# A minibinder for a mycobacterial helix-turn-helix regulator

The binder covers a mixed surface on a helix-turn-helix transcriptional regulator from Mycobacteriales: an exposed tryptophan and a neighbouring histidine, flanked by arginines and the flexible N-terminal tail. Everything said here about structure and binding comes from computational prediction, not measurement.

Target sequence: MPAPSRSPVTPATREFGRRVAARRHELGLSQERASEIVGVHWTYLGQVERGRRNLSLHNILKIAQGLQIDAGELVSGLPVLAD

Starting binder, 94 residues: SLEGFDLDNLTDSQMLEIARIDMTRFLSRVAKKNGLDSSEVRVEARLEGEDDIVVFYFYGISEKLFNILAKAFAKKYPEPDPSVKRIKRPLSEQ

Computed backbone of the complex, before any changes:
Amino acid sequence: MPAPSRSPVTPATREFGRRVAARRHELGLSQERASEIVGVHWTYLGQVERGRRNLSLHNILKIAQGLQIDAGELVSGLPVLAD
Amino acid sequence: SLEGFDLDNLTDSQMLEIARIDMTRFLSRVAKKNGLDSSEVRVEARLEGEDDIVVFYFYGISEKLFNILAKAFAKKYPEPDPSVKRIKRPLSEQ
């Protein structure tokens, strides 16, 4: 059995990341400045925006609060991959 | 402090190199503020774990400087999950 691999980019994480990036751009923020406001390392925020992170509820709420957007707008209608 | 870098569209290799540079600068500022030397510390950045967390390794760093760095890093980037370690002080070179 192969070793666990990195979490793949999925349609849900890709679209979530796109929405996060769109909101950051609406606020006129760089990834560095947005990450400081959210309270995460800039590499983490960058990976979220690139769809490489399957976020915990805590981190979804943290990002939403820092970017002044309702968490529901970030997650609404996101698809779930068939397991 | 990331002036001059385009962070929006990076490969993993580019991200790790920029992260290494950024952390090296952060270490240098922390050391200078505390009257300590960081010139012989080698910083590496690696993707680790299933969530591709960027973890920083500080080779050749004194325990004193590392503890100061760890406090400064945790203040800037709080991590509520204590099982997640984003900086490490290895005792031997890799």

Each round mutates the incumbent, the best binder so far. Only a predicted gain is carried forward.

## The acidic loop and the first helix

Round 1 makes D52S and P80F. Binder Asp52 forms a salt bridge with target Arg6 and a backbone hydrogen bond to Arg53, while Pro80 grazes target His58 and Lys62. The predicted grip neither tightens nor loosens. Ser52 only brushes the target and Phe80 finds no steady partner, suggesting that the salt bridge is dispensable.

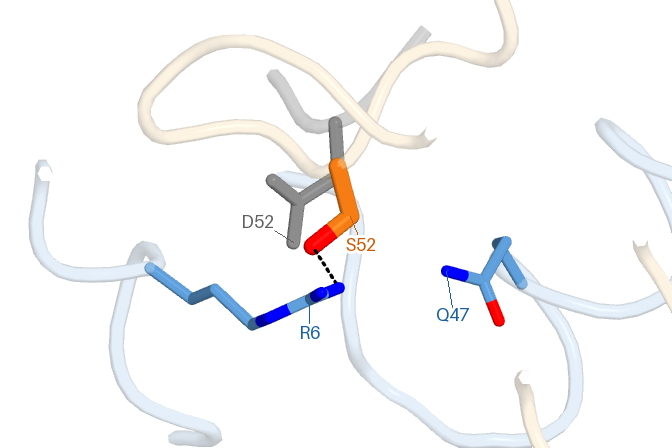
D52S near target Arg6 and Gln47, with the old side chain gray, the new one orange and target residues blue. These views use one predicted model apiece and draw its polar contacts as dashes; the text goes by what most predictions agree on, which may be fewer bonds.

Round 2 makes I18A and D51H. Binder Ile18 rests against target Trp42, and Asp51 has a backbone hydrogen bond to target Arg53. The computed result is a loss relative to the incumbent. No reliable pose emerges; less cover for the tryptophan or less negative charge near the arginines could be responsible.

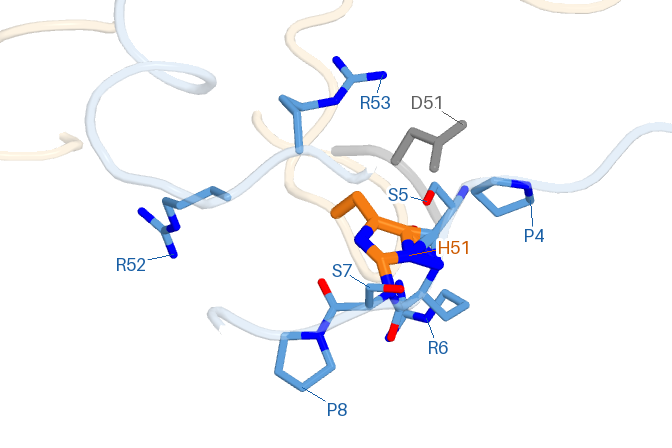
D51H near target Arg6, Ser7, Arg52 and Arg53.

Round 3 tries E50D and D52Y, at the Arg6 salt bridge and at binder Glu50, whose backbone pairs with target Ser7. Binding drops sharply, per model. The variant cannot be placed confidently, though tyrosine may be too bulky where serine was tolerated.

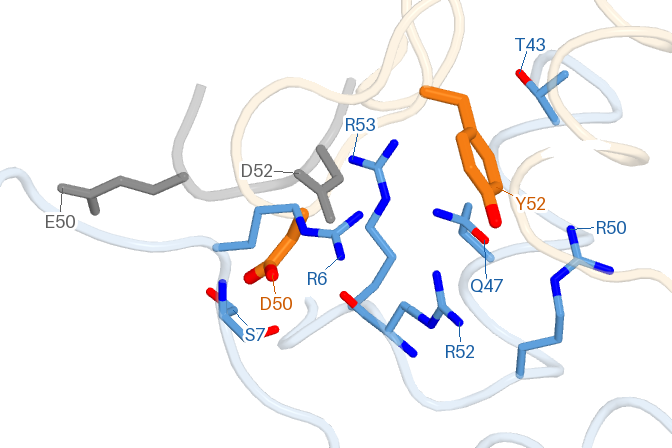
D52Y and E50D, laid onto the incumbent's pose, near target Arg6, Ser7 and Arg53.

## The terminal loops and the aromatic patch

Round 4 makes F5Y and P90S, at loop residues with no steady target contact. In this model, they appear to leave the binder better at binding, and the variant becomes the incumbent. Neither new residue engages the target. Binder Asp52 gains a backbone hydrogen bond to target Gln47, but the cause of the improvement is unclear.

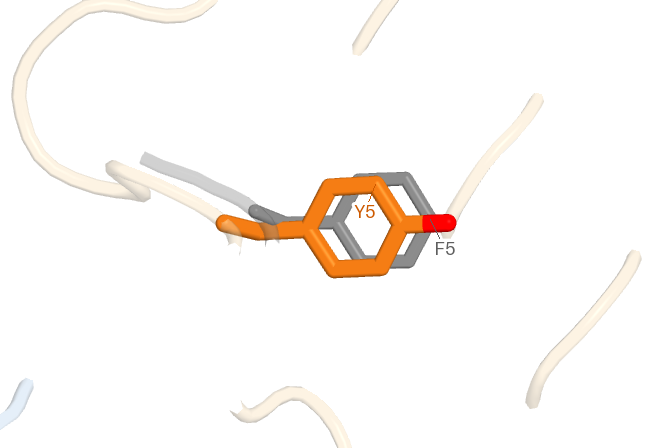
F5Y, with no target residue close enough to draw.

Round 5 makes E79D and D81T, two more loop positions without steady partners. The predicted grip tightens, and both are kept. Asp79 makes a backbone hydrogen bond to target Lys62, and binder Pro82 settles against target His41, although Thr81 stays free and binder contacts with target Arg6 and Arg50 are lost. The loop probably seats better.

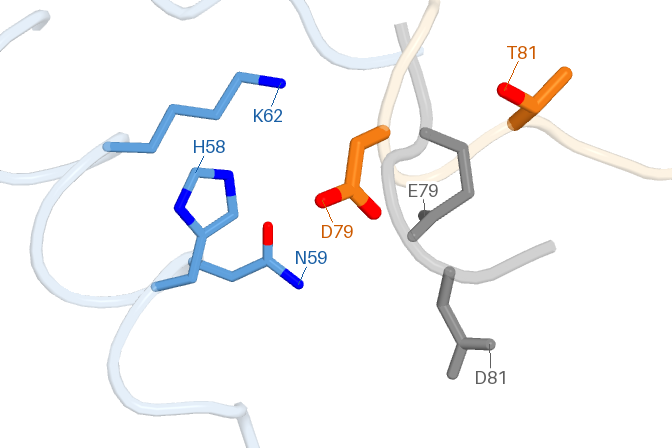
E79D and D81T near target His58, Asn59 and Lys62.

Round 6 makes I18M and Y77V. Binder Ile18 lies on target Trp42, and Tyr77 on target Val40 and His41. Modelled binding shows a loss against the incumbent. Both replacements keep those partners, so fit may be the issue: methionine is more flexible, and valine offers less surface than a ring.

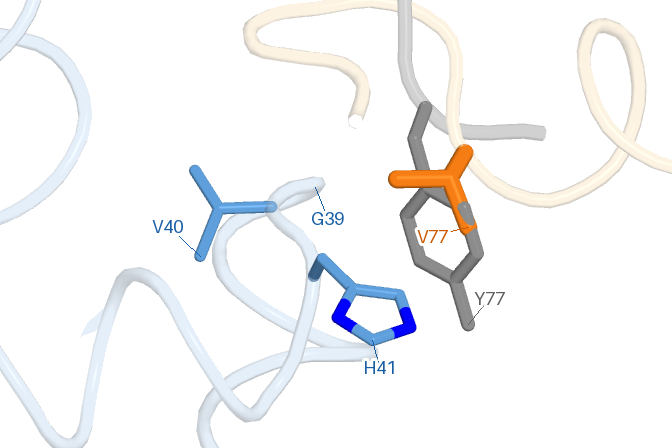
Y77V beside target Val40 and His41.

## The charged rim

Round 7 tries E50L and D52E, at the binder residues touching target Ser7 and Arg6. Binding holds steady, per model. Glu52 keeps the salt bridge, Leu50 loses the backbone pairing, and binder Pro80 meets target Asn59. The pairing with Ser7 seems to be optional.

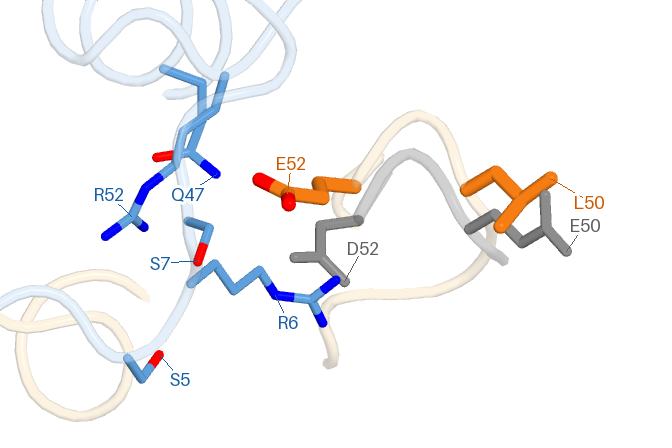
D52E and E50L near target Arg6, Ser7 and Arg52.

Round 8 makes I18V, R42K and T81D, the last restoring the original aspartate. Of the old binder residues, only Ile18 has a steady contact, with target Trp42. In this model, the mutations appear to improve binding, and all are kept. Val18 still meets the tryptophan, and Lys42 stays free. Asp81 now lies against target Tyr44 and forms a salt bridge with Arg53, while binder Asp79 switches from target Lys62 to Asn59. The new charge pair is a plausible cause, though nothing isolates it.

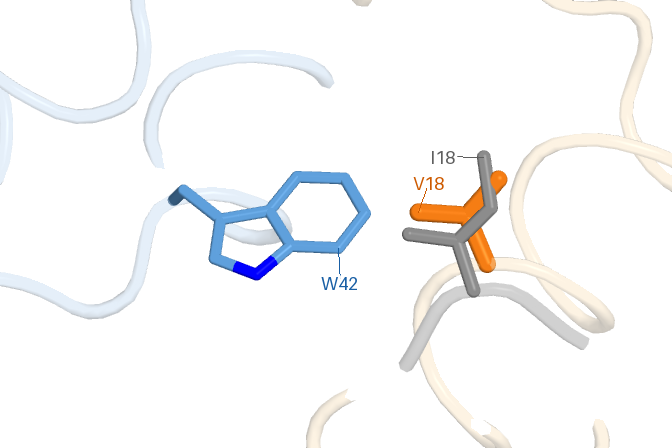
I18V against target Trp42.

Round 9 makes D8E and P82Q. Binder Asp8 pairs with target Arg24 and His25, and Pro82 touches target His41. The predicted grip loosens greatly. The new residues keep these contacts, and Glu8 also reaches target Gln31, but binder Asp81 leaves target Tyr44 and Asp52 loses its bond to Arg53. Removing the rigid proline may unsettle its loop.

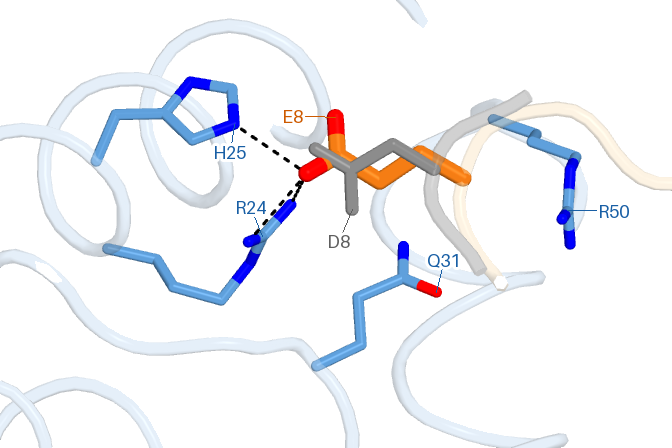
D8E near target Arg24, His25, Gln31 and Arg50.

## Around the tryptophan and histidine

Round 10 makes A19S, E50Y and D51Y. Binder Ala19 sits on target Trp42, Glu50 and Asp51 touch Ser7, and Asp51 also bonds to Arg53. The computed result is a large loss. The contacts persist, and Tyr50 even spreads over target Pro4 and Arg6. The cost may lie in putting a hydroxyl against the tryptophan, or in removing acids beside a basic surface.

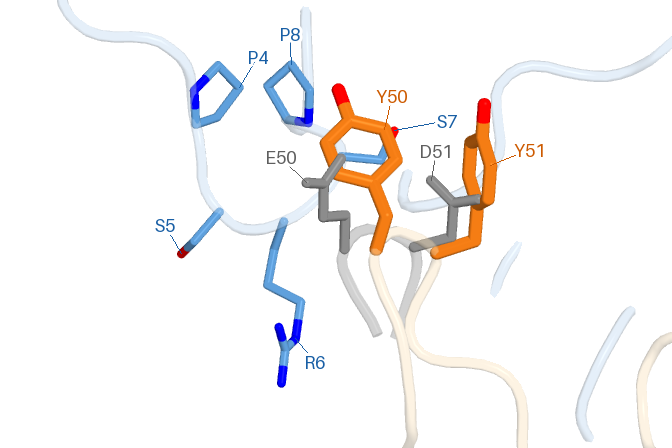
E50Y and D51Y along target Pro4, Arg6 and Ser7.

Round 11 tries L10K and D22S. Binder Leu10 grazes target Trp42 and Arg50, and Asp22 hydrogen-bonds to Trp42. Binding drops steeply, per model. Lys10 gains a backbone hydrogen bond to Arg50, but Ser22 hardly reaches the tryptophan. Serine is probably too short to replace the carboxylate as an acceptor for the indole NH.

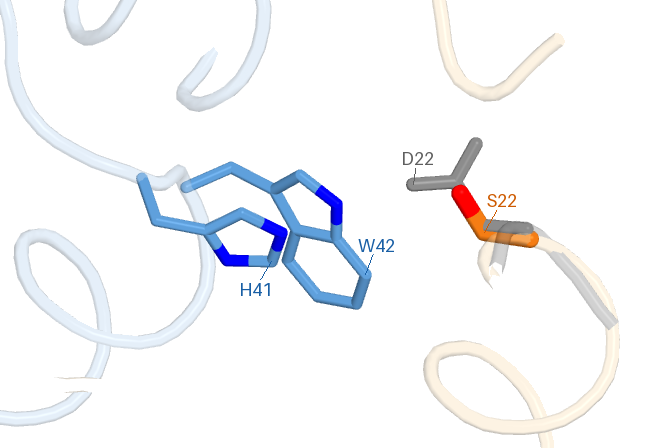
D22S beside target His41 and Trp42.

Round 12 makes D22T and Y77M, changing that same acceptor and the binder ring over target Val40 and His41. In this model, the binder appears far worse at binding. There is no dependable pose, but the result agrees with the earlier predicted losses involving these positions.

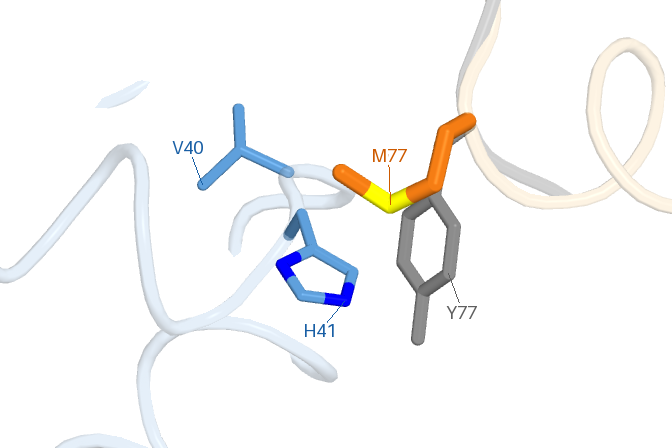
Y77M, laid onto the incumbent's pose, beside target Val40 and His41.

Round 13 makes E50T and F56Y. Binder Glu50 pairs with the backbone of target Ser7, and Phe56 lies against target His41. The predicted grip is essentially unchanged. Thr50 only skims the target's tail, and Tyr56 lightly touches His41 and Thr43, so both positions seem to allow some latitude.

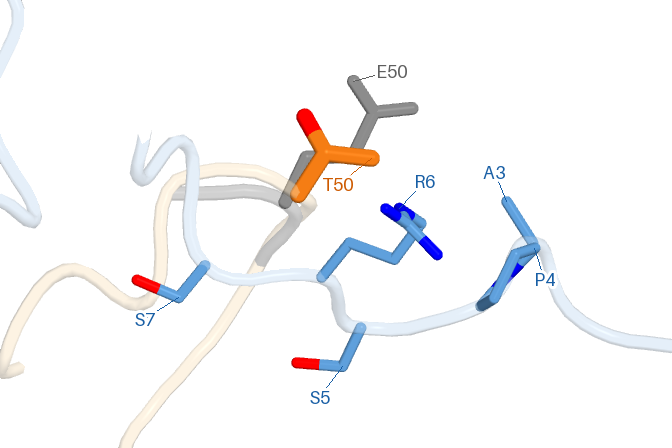
E50T beside the target's tail, Ala3 to Ser7.

Round 14 makes L2Y, D51Y and Y77G. Binder Leu2 touches target Glu32 and Trp42, Asp51 meets Ser7 and Arg53, and Tyr77 covers Val40 and His41. Modelled binding shows a large loss against the incumbent. Tyr2 misses the tryptophan, Tyr51 trades Arg53 for Asn54, and Gly77 has no steady contact. Uncovering the aromatic patch is a likely contributor.

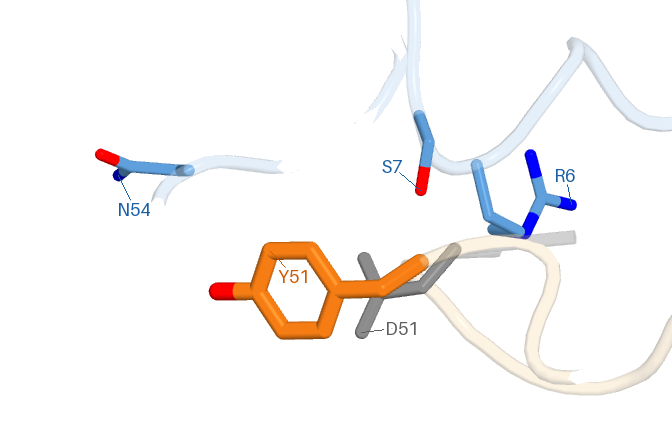
D51Y near target Arg6, Ser7 and Asn54.

## The first helix and its flanking loops

Round 15 tries D12F, E50Y and P82Y. Binder Asp12 forms a salt bridge with target Arg52, Glu50 pairs with Ser7, and Pro82 touches His41. Binding falls a long way, per model. No trustworthy pose results; the lost charges, added bulk or missing proline could each matter.

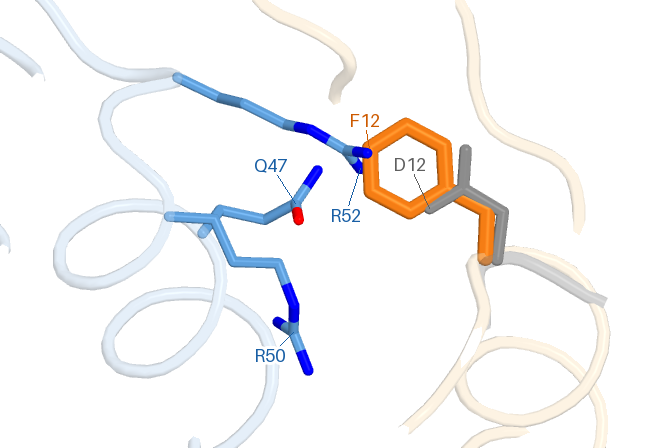
D12F, laid onto the incumbent's pose, near target Gln47, Arg50 and Arg52.

Round 16 makes S1T and A19V. Binder Ser1 grazes target Glu32, and Ala19 sits against Trp42. In this model, the pair appears to leave binding much weaker. The binder shifts: Val19 moves onto target His41 and Thr43, Thr1 brushes Trp42, and binder Leu2 loses target Glu32. Branched valine probably does not fit the alanine's space.

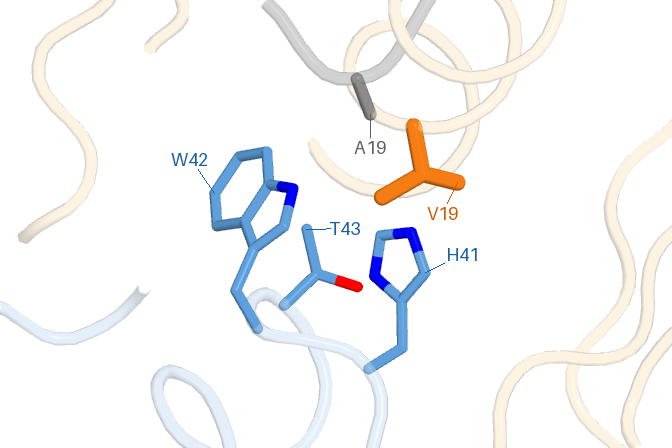
A19V beside target His41, Trp42 and Thr43.

Round 17 makes L2Y, A19V and V54T. Binder Leu2 and Ala19 both touch target Trp42, Leu2 also holds Glu32, and Val54 grazes Thr43. The predicted grip loosens greatly. No pose is convincing, which is consistent with crowding at position 19 but does not single it out.

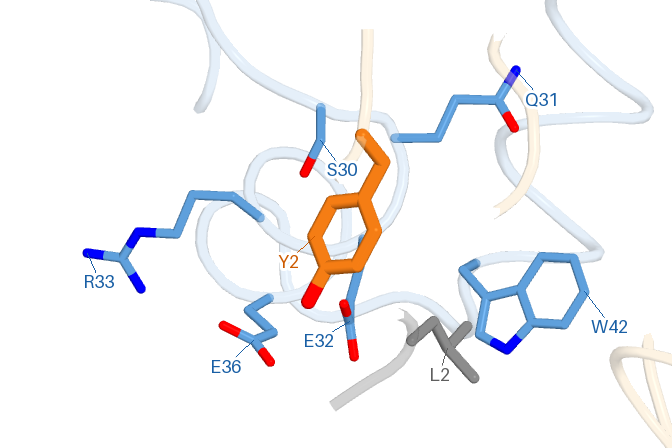
L2Y, laid onto the incumbent's pose, near target Gln31, Glu32 and Trp42.

## What the target wants

The best design comes from round 8 and carries F5Y, I18V, R42K, E79D and P90S. It is predicted to bind far better than the start, with a confidently modelled interface.

Best binder: SLEGYDLDNLTDSQMLEVARIDMTRFLSRVAKKNGLDSSEVKVEARLEGEDDIVVFYFYGISEKLFNILAKAFAKKYPDPDPSVKRIKRSLSEQ

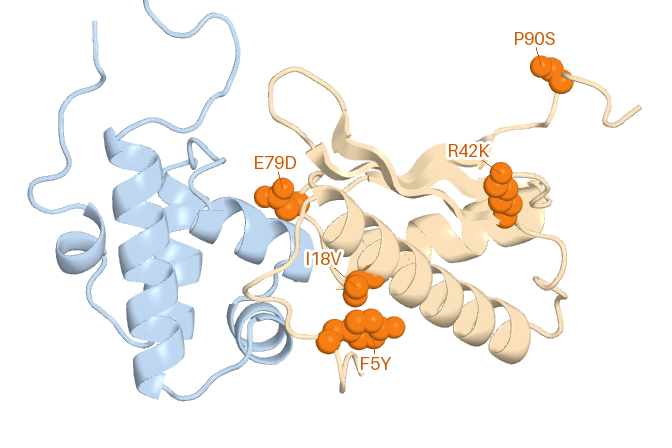
The final complex, target pale blue and binder pale orange, with side chains that differ from the start as orange spheres.

The predictions favor a close nonpolar cradle for target Trp42: binder Leu2, Leu7 and Met15, valine or isoleucine at 18, and a small alanine at 19, with Asp22 accepting a hydrogen bond. Around target His41, they favor rings at binder positions 56, 73 and 77, together with Pro82.

At the rim, the favored design pairs binder Asp8, Asp12 and Asp81 with target Arg24, Arg52 and Arg53, respectively, and Asp79 with Asn59. It also keeps Asp51, while positions 50 and 52 accept some replacements of modest size.

Because mutations come in groups, individual blame is uncertain. Still, the predictions argue against enlarging binder Ala19, replacing Asp22, Tyr77 or Pro82, or trading the binder's acids for aromatic rings beside the target's arginines.